A helical minibinder against a Thermoplasma winged helix-turn-helix protein

A phenylalanine on one helix of the target, an MLPTv-like winged helix-turn-helix domain-containing protein from Thermoplasma, lay among acidic and polar neighbors. A 64-residue minibinder met this surface with its second and third helices. All structures and outcomes here were computed, and none was measured.

Target sequence: MIKGKLENNYDMTDDEVKLLMFIKNHGGKVPLYRIKNESGVKDPEAVLKNLFDYGFAADDKERLGEKIILTNEGEFVGQAIRTREEKERIEKLKKEKKEKIKNRSSAQTQ

Starting binder sequence: SSAAEEVARLIAAMRRLAEEPGELGRRMRRILRIYTTFFSPDEWARQLPLLRAIVREAEREARQ

A model of the two together, with the target as the first chain:
């Protein structure tokens, strides 16, 4: 169940995940110009609109200029993505290490 | 534990909110789909403050 779903983009496109994680990695609040110039997303305005429609991002209600924030839902989803990616990375490293040890043990004992 | 009971109560509230028409119901159904797809109850318990905030805000919106 969980393993098969780790390959999904959390019901989002790759670019939507990319932009969401860009905002989260900048503390959950980032100026719009940085999204446009630094996120690496091809059509950042369209992707951002989708994040607004999903309820994951919003305009900052503070009058600090054109800043975009993650909502509580966006923070929740972003944390889920981060946690899952870290678990996958650790699990992959454990598999690679176990296979190296198994190969050495097989060569010595068999 | 009381955290697991609170998570269960909050998820039940989200399931009810997911039946709301329009944008609110759609947002709740999306979060529930992500929850059921990618998280165990233990992982949700670690995000309890965010889960509370999500449900509280959604319940407030439903009353408006």
């Amino acid at each position: 169940m969980i393993k098969g779903k780790l390959e999904n983009n959390y019901d989002m496109t790759d670019d939507e995940v990319k932009l969401l994680m860009f905002i989260k990695n900048h503390g959950g609040k980032v100026p719009l110009y940085r999204i446009k110039n630094e996120s690496g997303v091809k059509d950042p305005e369209a992707v951002l609109k989708n994040l607004f429609d999903y309820g994951f991002a919003a305009d900052d209600k503070e009058r600090l200029g054109e800043k975009i924030i993650l909502t509580n839902e966006g923070e929740f989803v972003g944390q889920a993505i981060r946690t899952r990616e870290e678990k996958e990375r650790i699990e992959k490293l454990k598999k690679e290490k176990k296979e190296k040890i198994k190969n050495r043990s097989s060569a010595q004992t068999q | 534990s009381s955290a697991a009971e609170e998570v269960a109560r909050l998820i039940a509230a989200m399931r009810r909110l997911a039946e709301e028409p329009g944008e609110l119901g759609r947002r709740m159904r999306r979060i529930l789909r992500i929850y059921t797809t990618f998280f165990s109850p233990d992982e949700w318990a670690r995000q309890l403050p965010l889960l509370r905030a999500i449900v509280r805000e959604a319940e407030r919106e439903a009353r408006q």

That phenylalanine, F76, was touched by the binder's W44, Q47, L50 and I54. Nearby, the binder's R30 and R33 formed salt bridges with D11 in a target loop.

The first variant, L50K, was predicted to bind far more weakly than the start. The leucine, in binder helix 3, had rested against the target's E75 and F76, and with lysine no reliable complex emerged. Any attraction to E75 apparently could not repay placing a charge beside the aromatic ring.

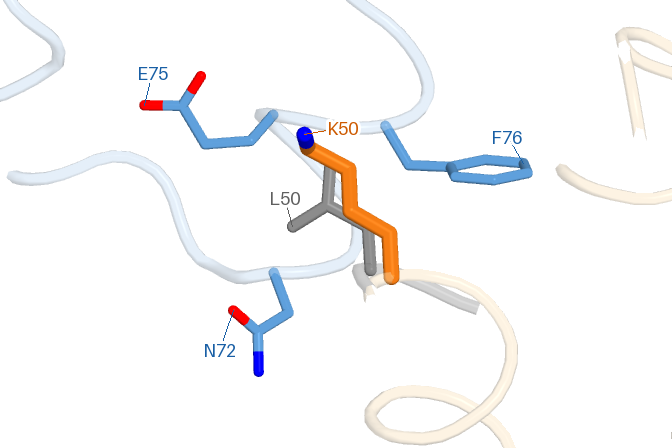
L50K near the target's N72, E75 and F76, with the old side chain in gray, the new one in orange and target residues in blue. Here and below, any dashes link polar atoms that lie close in one sampled model; some don't hold up in repeat predictions, and the text doesn't count them.

Under Y35A, predicted affinity rose, and this variant became the best design so far. The tyrosine in helix 2 had made no lasting target contact, whereas alanine touched F76. The binder's I34 also reached the target's Y10, and its F39 reached Q79, while its F38 traded a backbone hydrogen bond to R84 for packing against it. The smaller side chain probably let the helix settle closer.

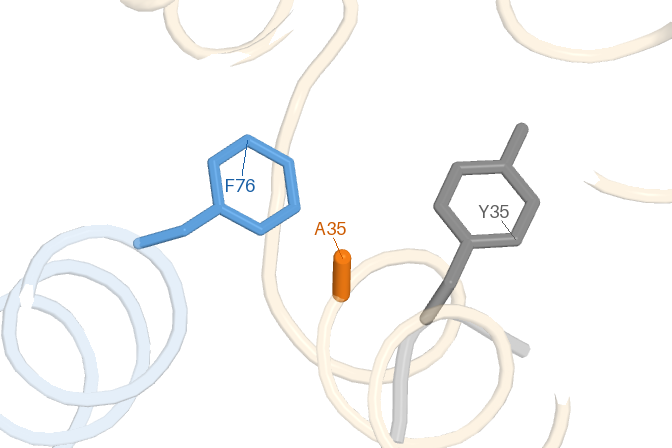
Y35A beside the target's F76.

Grafting R27V, I34F, F38Y and I54F onto that design greatly loosened its modelled grip, leaving no dependable binding position. The binder's R27 had lain against the target's Y54, I34 against Y10 and V77, F38 against Y10, A80 and R84, and I54 against N72, E73 and F76. Larger rings may have crowded these sites, but no single substitution could be blamed.

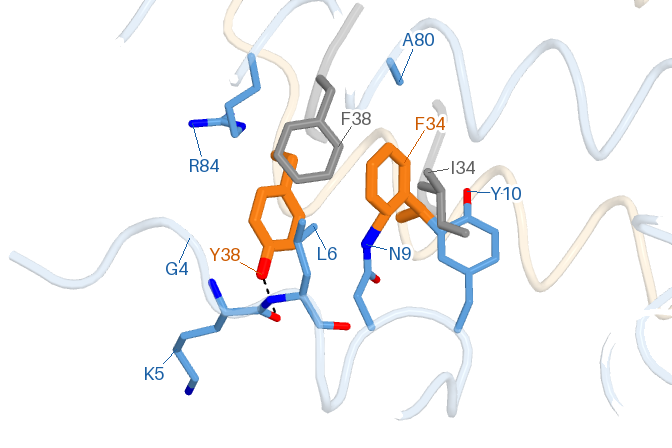
F38Y and I34F, with target residues including N9, Y10, A80 and R84.

I54N was classed as strongly affinity-reducing in the prediction. Isoleucine had covered the target's N72, E73 and F76, and the asparagine variant could not be placed with confidence. Despite its polar neighbors, this position seemed to need a hydrocarbon surface against the ring.

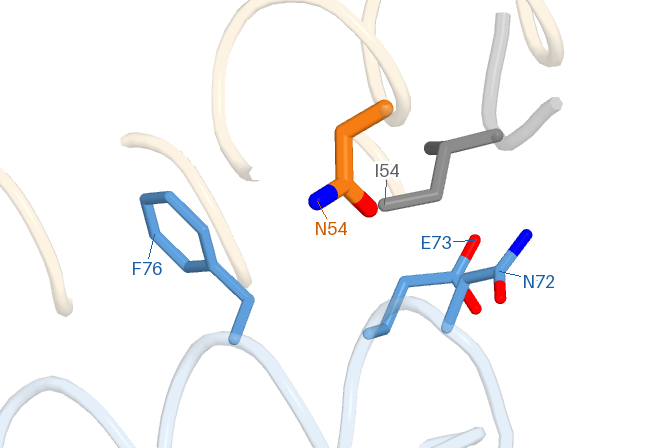
I54N beside the target's N72, E73 and F76.

With R27F, L50N, A53K and E57F, expected binding was severely compromised, and no trustworthy complex formed. The substitutions replaced the arginine on the target's Y54, the leucine on F76, an alanine grazing N72 and a glutamate hydrogen-bonded to N72. A polar residue at binder position 50 was a plausible cause, though it was not isolated.

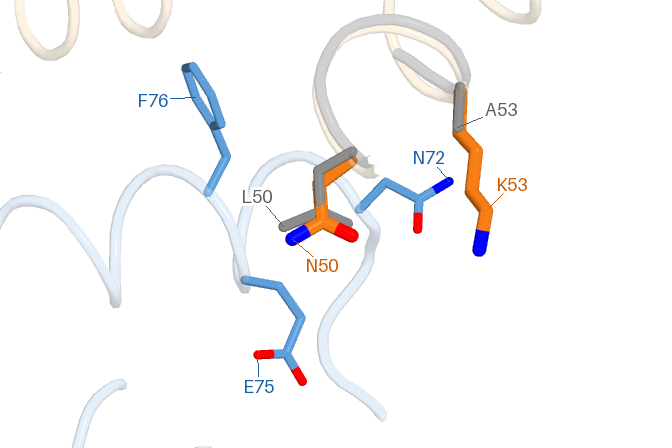
L50N and A53K laid onto the earlier design's pose, near the target's N72, E75 and F76.

For T36F, the computed call was stronger binding, and the substitution was carried forward alongside Y35A. Neither residue at this helix 2 position held a steady contact with the target, so the contacts did not explain the gain.

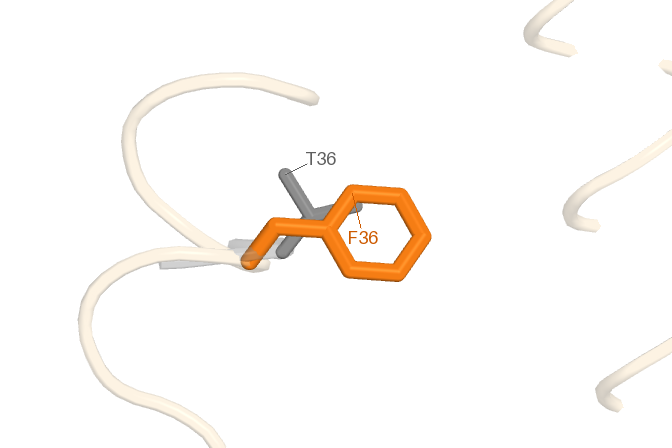
T36F, with no target residue close enough to be drawn.

Under M28K, F38E, L50Y and E57R, predicted affinity moved upward, and all four joined the best design so far. Binder position 28 made no steady contact before or after. E38 kept the phenylalanine's contacts with the target's Y10, A80 and R84, adding a hydrogen bond to Y10 and a salt bridge to R84. Y50 covered N72, E75 and F76 as leucine had, and R57 turned a like-charge encounter with E73 into a salt bridge.

Elsewhere, the binder's R27 gained a hydrogen bond to the backbone of the target's D53, R30 reached M12, and I31 reached F56. Better charge matching was a likely explanation, although the credit belonged to the group.

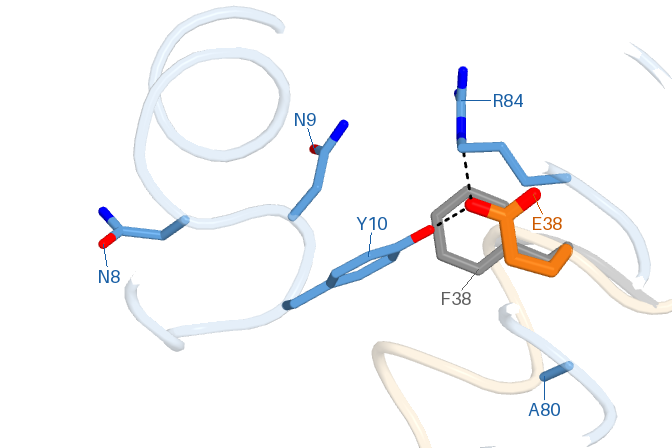
F38E among the target's N8, N9, Y10, A80 and R84.

Introducing L51M in helix 3 sharply weakened the modelled hold. Methionine still touched the target's F76, as leucine had. However, the binder's R30 lost its contact with M12 and its hydrogen bond to the D11 backbone, and its R33 left Y10. The longer, flexible chain may have altered how the helices sat together.

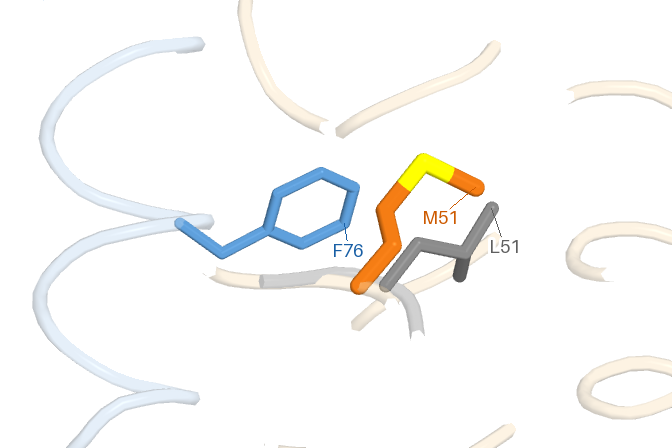
L51M beside the target's F76.

I34E fell into the strongly affinity-reducing class by prediction. Isoleucine had filled a hydrophobic patch made of the target's Y10, F56, V77 and I81, whereas glutamate only brushed N8 and Y10. The binder shifted, its R27 moving from D53 to D11 and its R30 losing its hold on M12 and the D11 backbone. The cost of burying a carboxylate probably drove the rearrangement.

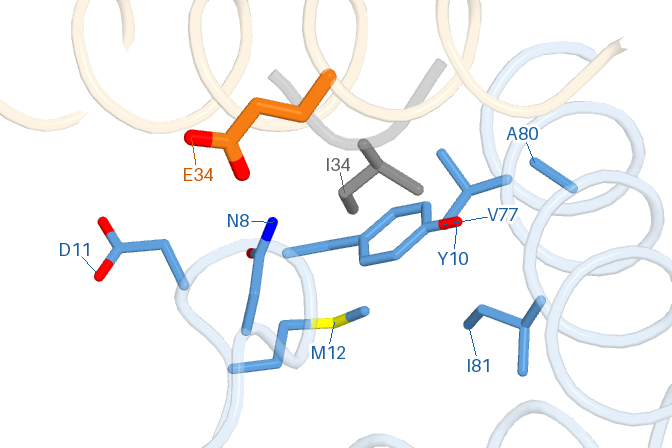
I34E with target residues including N8, Y10, V77 and I81.

With E38L, binding was expected to suffer greatly. Leucine touched the target's Y10, A80 and R84 and even added I81, but it could form neither the hydrogen bond nor the salt bridge. The binder's R30 also left M12, and its R33 left Y10. Those polar bonds appeared to be worth more than extra hydrophobic contact.

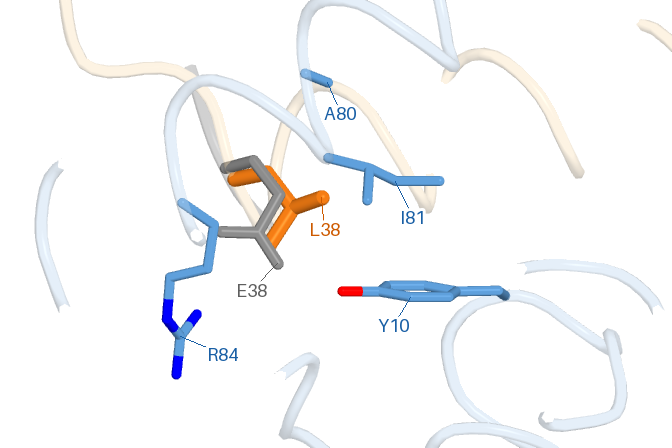
E38L among the target's Y10, A80, I81 and R84.

The call for A53P was a steep drop in predicted binding, with no credible docked arrangement. Alanine had only skimmed the target's N72. Proline lacks the backbone NH that a helix needs, so distortion of binder helix 3 was the likelier cause.

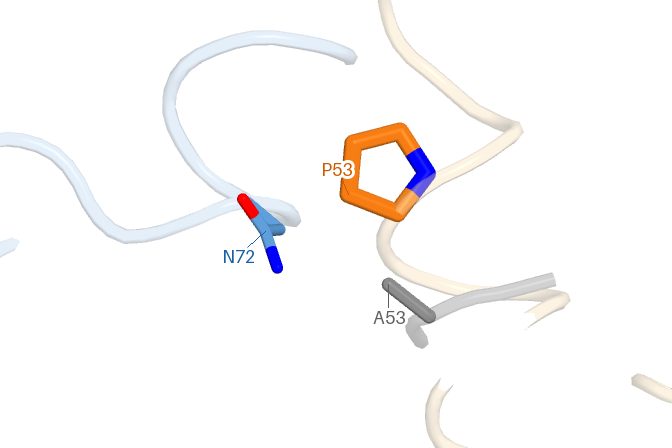
A53P near the target's N72.

Under I31V, I34V, Y50K and I54L, computed affinity fell a long way. V31 kept the isoleucine's contacts, but V34 lost the target's F56, K50 lost N72 and E75, and L54 lost N72. The binder's Q47 also left Q79. Coverage thinned in several places, and although lysine at 50 had fared badly alone, its share here was unknown.

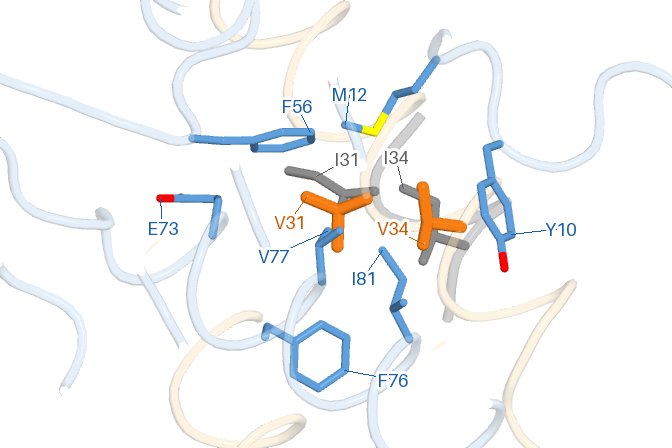
I34V and I31V with target residues including Y10, F56, F76, V77 and I81.

Adding Q47L, Y50M, L51F and A53W greatly loosened the predicted grip, and the binder's placement became uncertain. Its Q47, Y50 and L51 had all touched the target's F76, with Q47 also meeting Q79. Reshaping so much of helix 3 probably spoiled the fit around the ring.

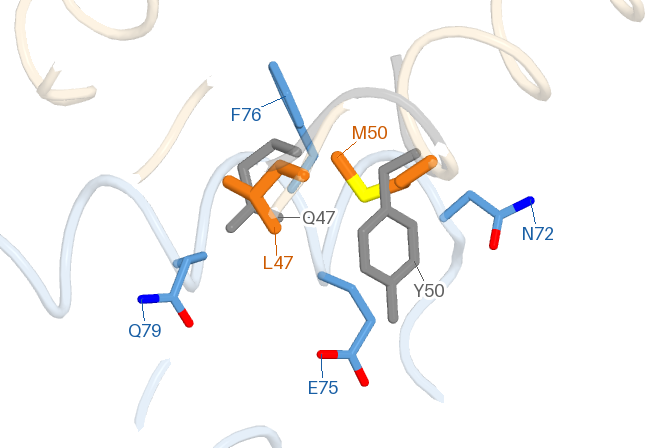
Y50M and Q47L laid onto the earlier design's pose, near the target's N72, E75, F76 and Q79.

The combination of T37I, F39M, E43V and L51F was also modelled as strongly affinity-reducing, without a reliable complex. The binder's T37 and E43 had made only glancing contacts, but its loop residue F39 had spanned the target's F76, Q79 and A80, and its L51 had met F76. The latter pair were the likelier culprits, though neither substitution was tested alone.

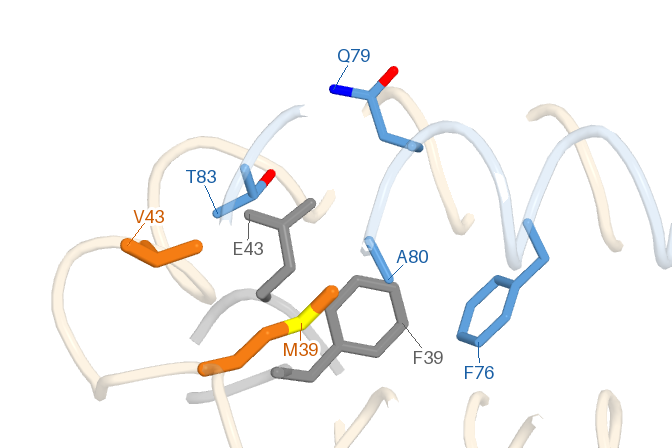
F39M and E43V near the target's F76, Q79, A80 and T83.

With R27Y, predicted binding was badly compromised, and no convincing placement was found. Arginine had lain along the target's Y54 while donating a hydrogen bond to the D53 backbone. A rigid ring presumably could not reproduce that combination of reach and polarity.

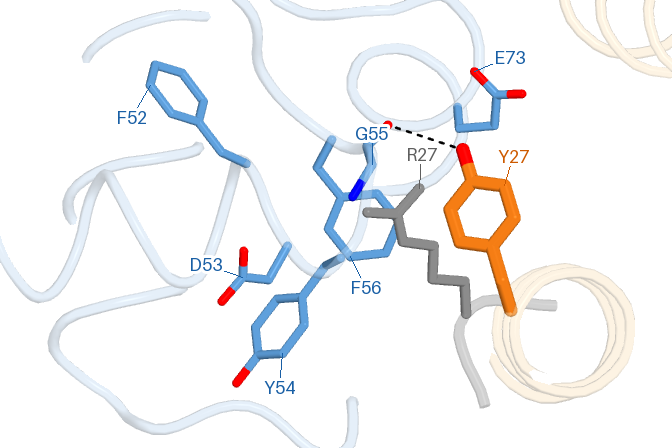
R27Y with target residues including D53, Y54, F56 and E73.

For Y50W, the computed call was essentially no change, and tyrosine was retained. Tryptophan touched the same target residues, N72, E75 and F76, suggesting that the site had room for a larger ring but little to gain from it.

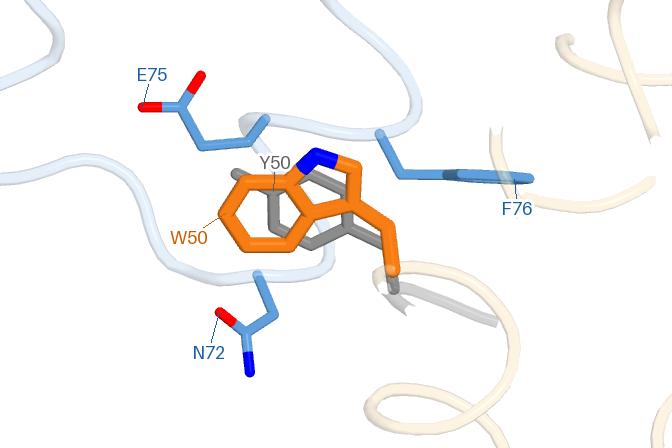
Y50W beside the target's N72, E75 and F76.

The best design overall carried M28K, Y35A, T36F, F38E, L50Y and E57R. It had a confidently modelled interface and was predicted to bind far better than the start.

Final binder sequence: SSAAEEVARLIAAMRRLAEEPGELGRRKRRILRIAFTEFSPDEWARQLPYLRAIVRRAEREARQ

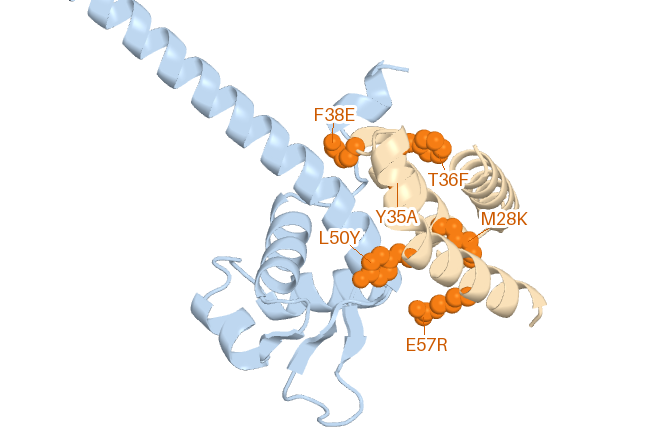
The whole final complex, with the target in pale blue, the binder in pale orange and side chains that differ from the start as orange spheres.

The predictions favored a binder that enclosed the target's F76 with well-fitted, mostly nonpolar side chains: a small A35, aliphatic I31, L51 and I54, aromatic F39 and W44, and tyrosine or tryptophan at 50. They favored I34 on the patch formed by the target's Y10, F56, V77 and I81. Around this core, the preferred design paired binder E38 with target Y10 and R84, R57 with E73, R30 and R33 with D11, and R27 with D53 and Y54. The predictions argued against glutamate at 34, lysine at 50, asparagine at 54, methionine at 51, proline within helix 3, and trading the polar bonds at 27 or 38 for hydrophobic bulk.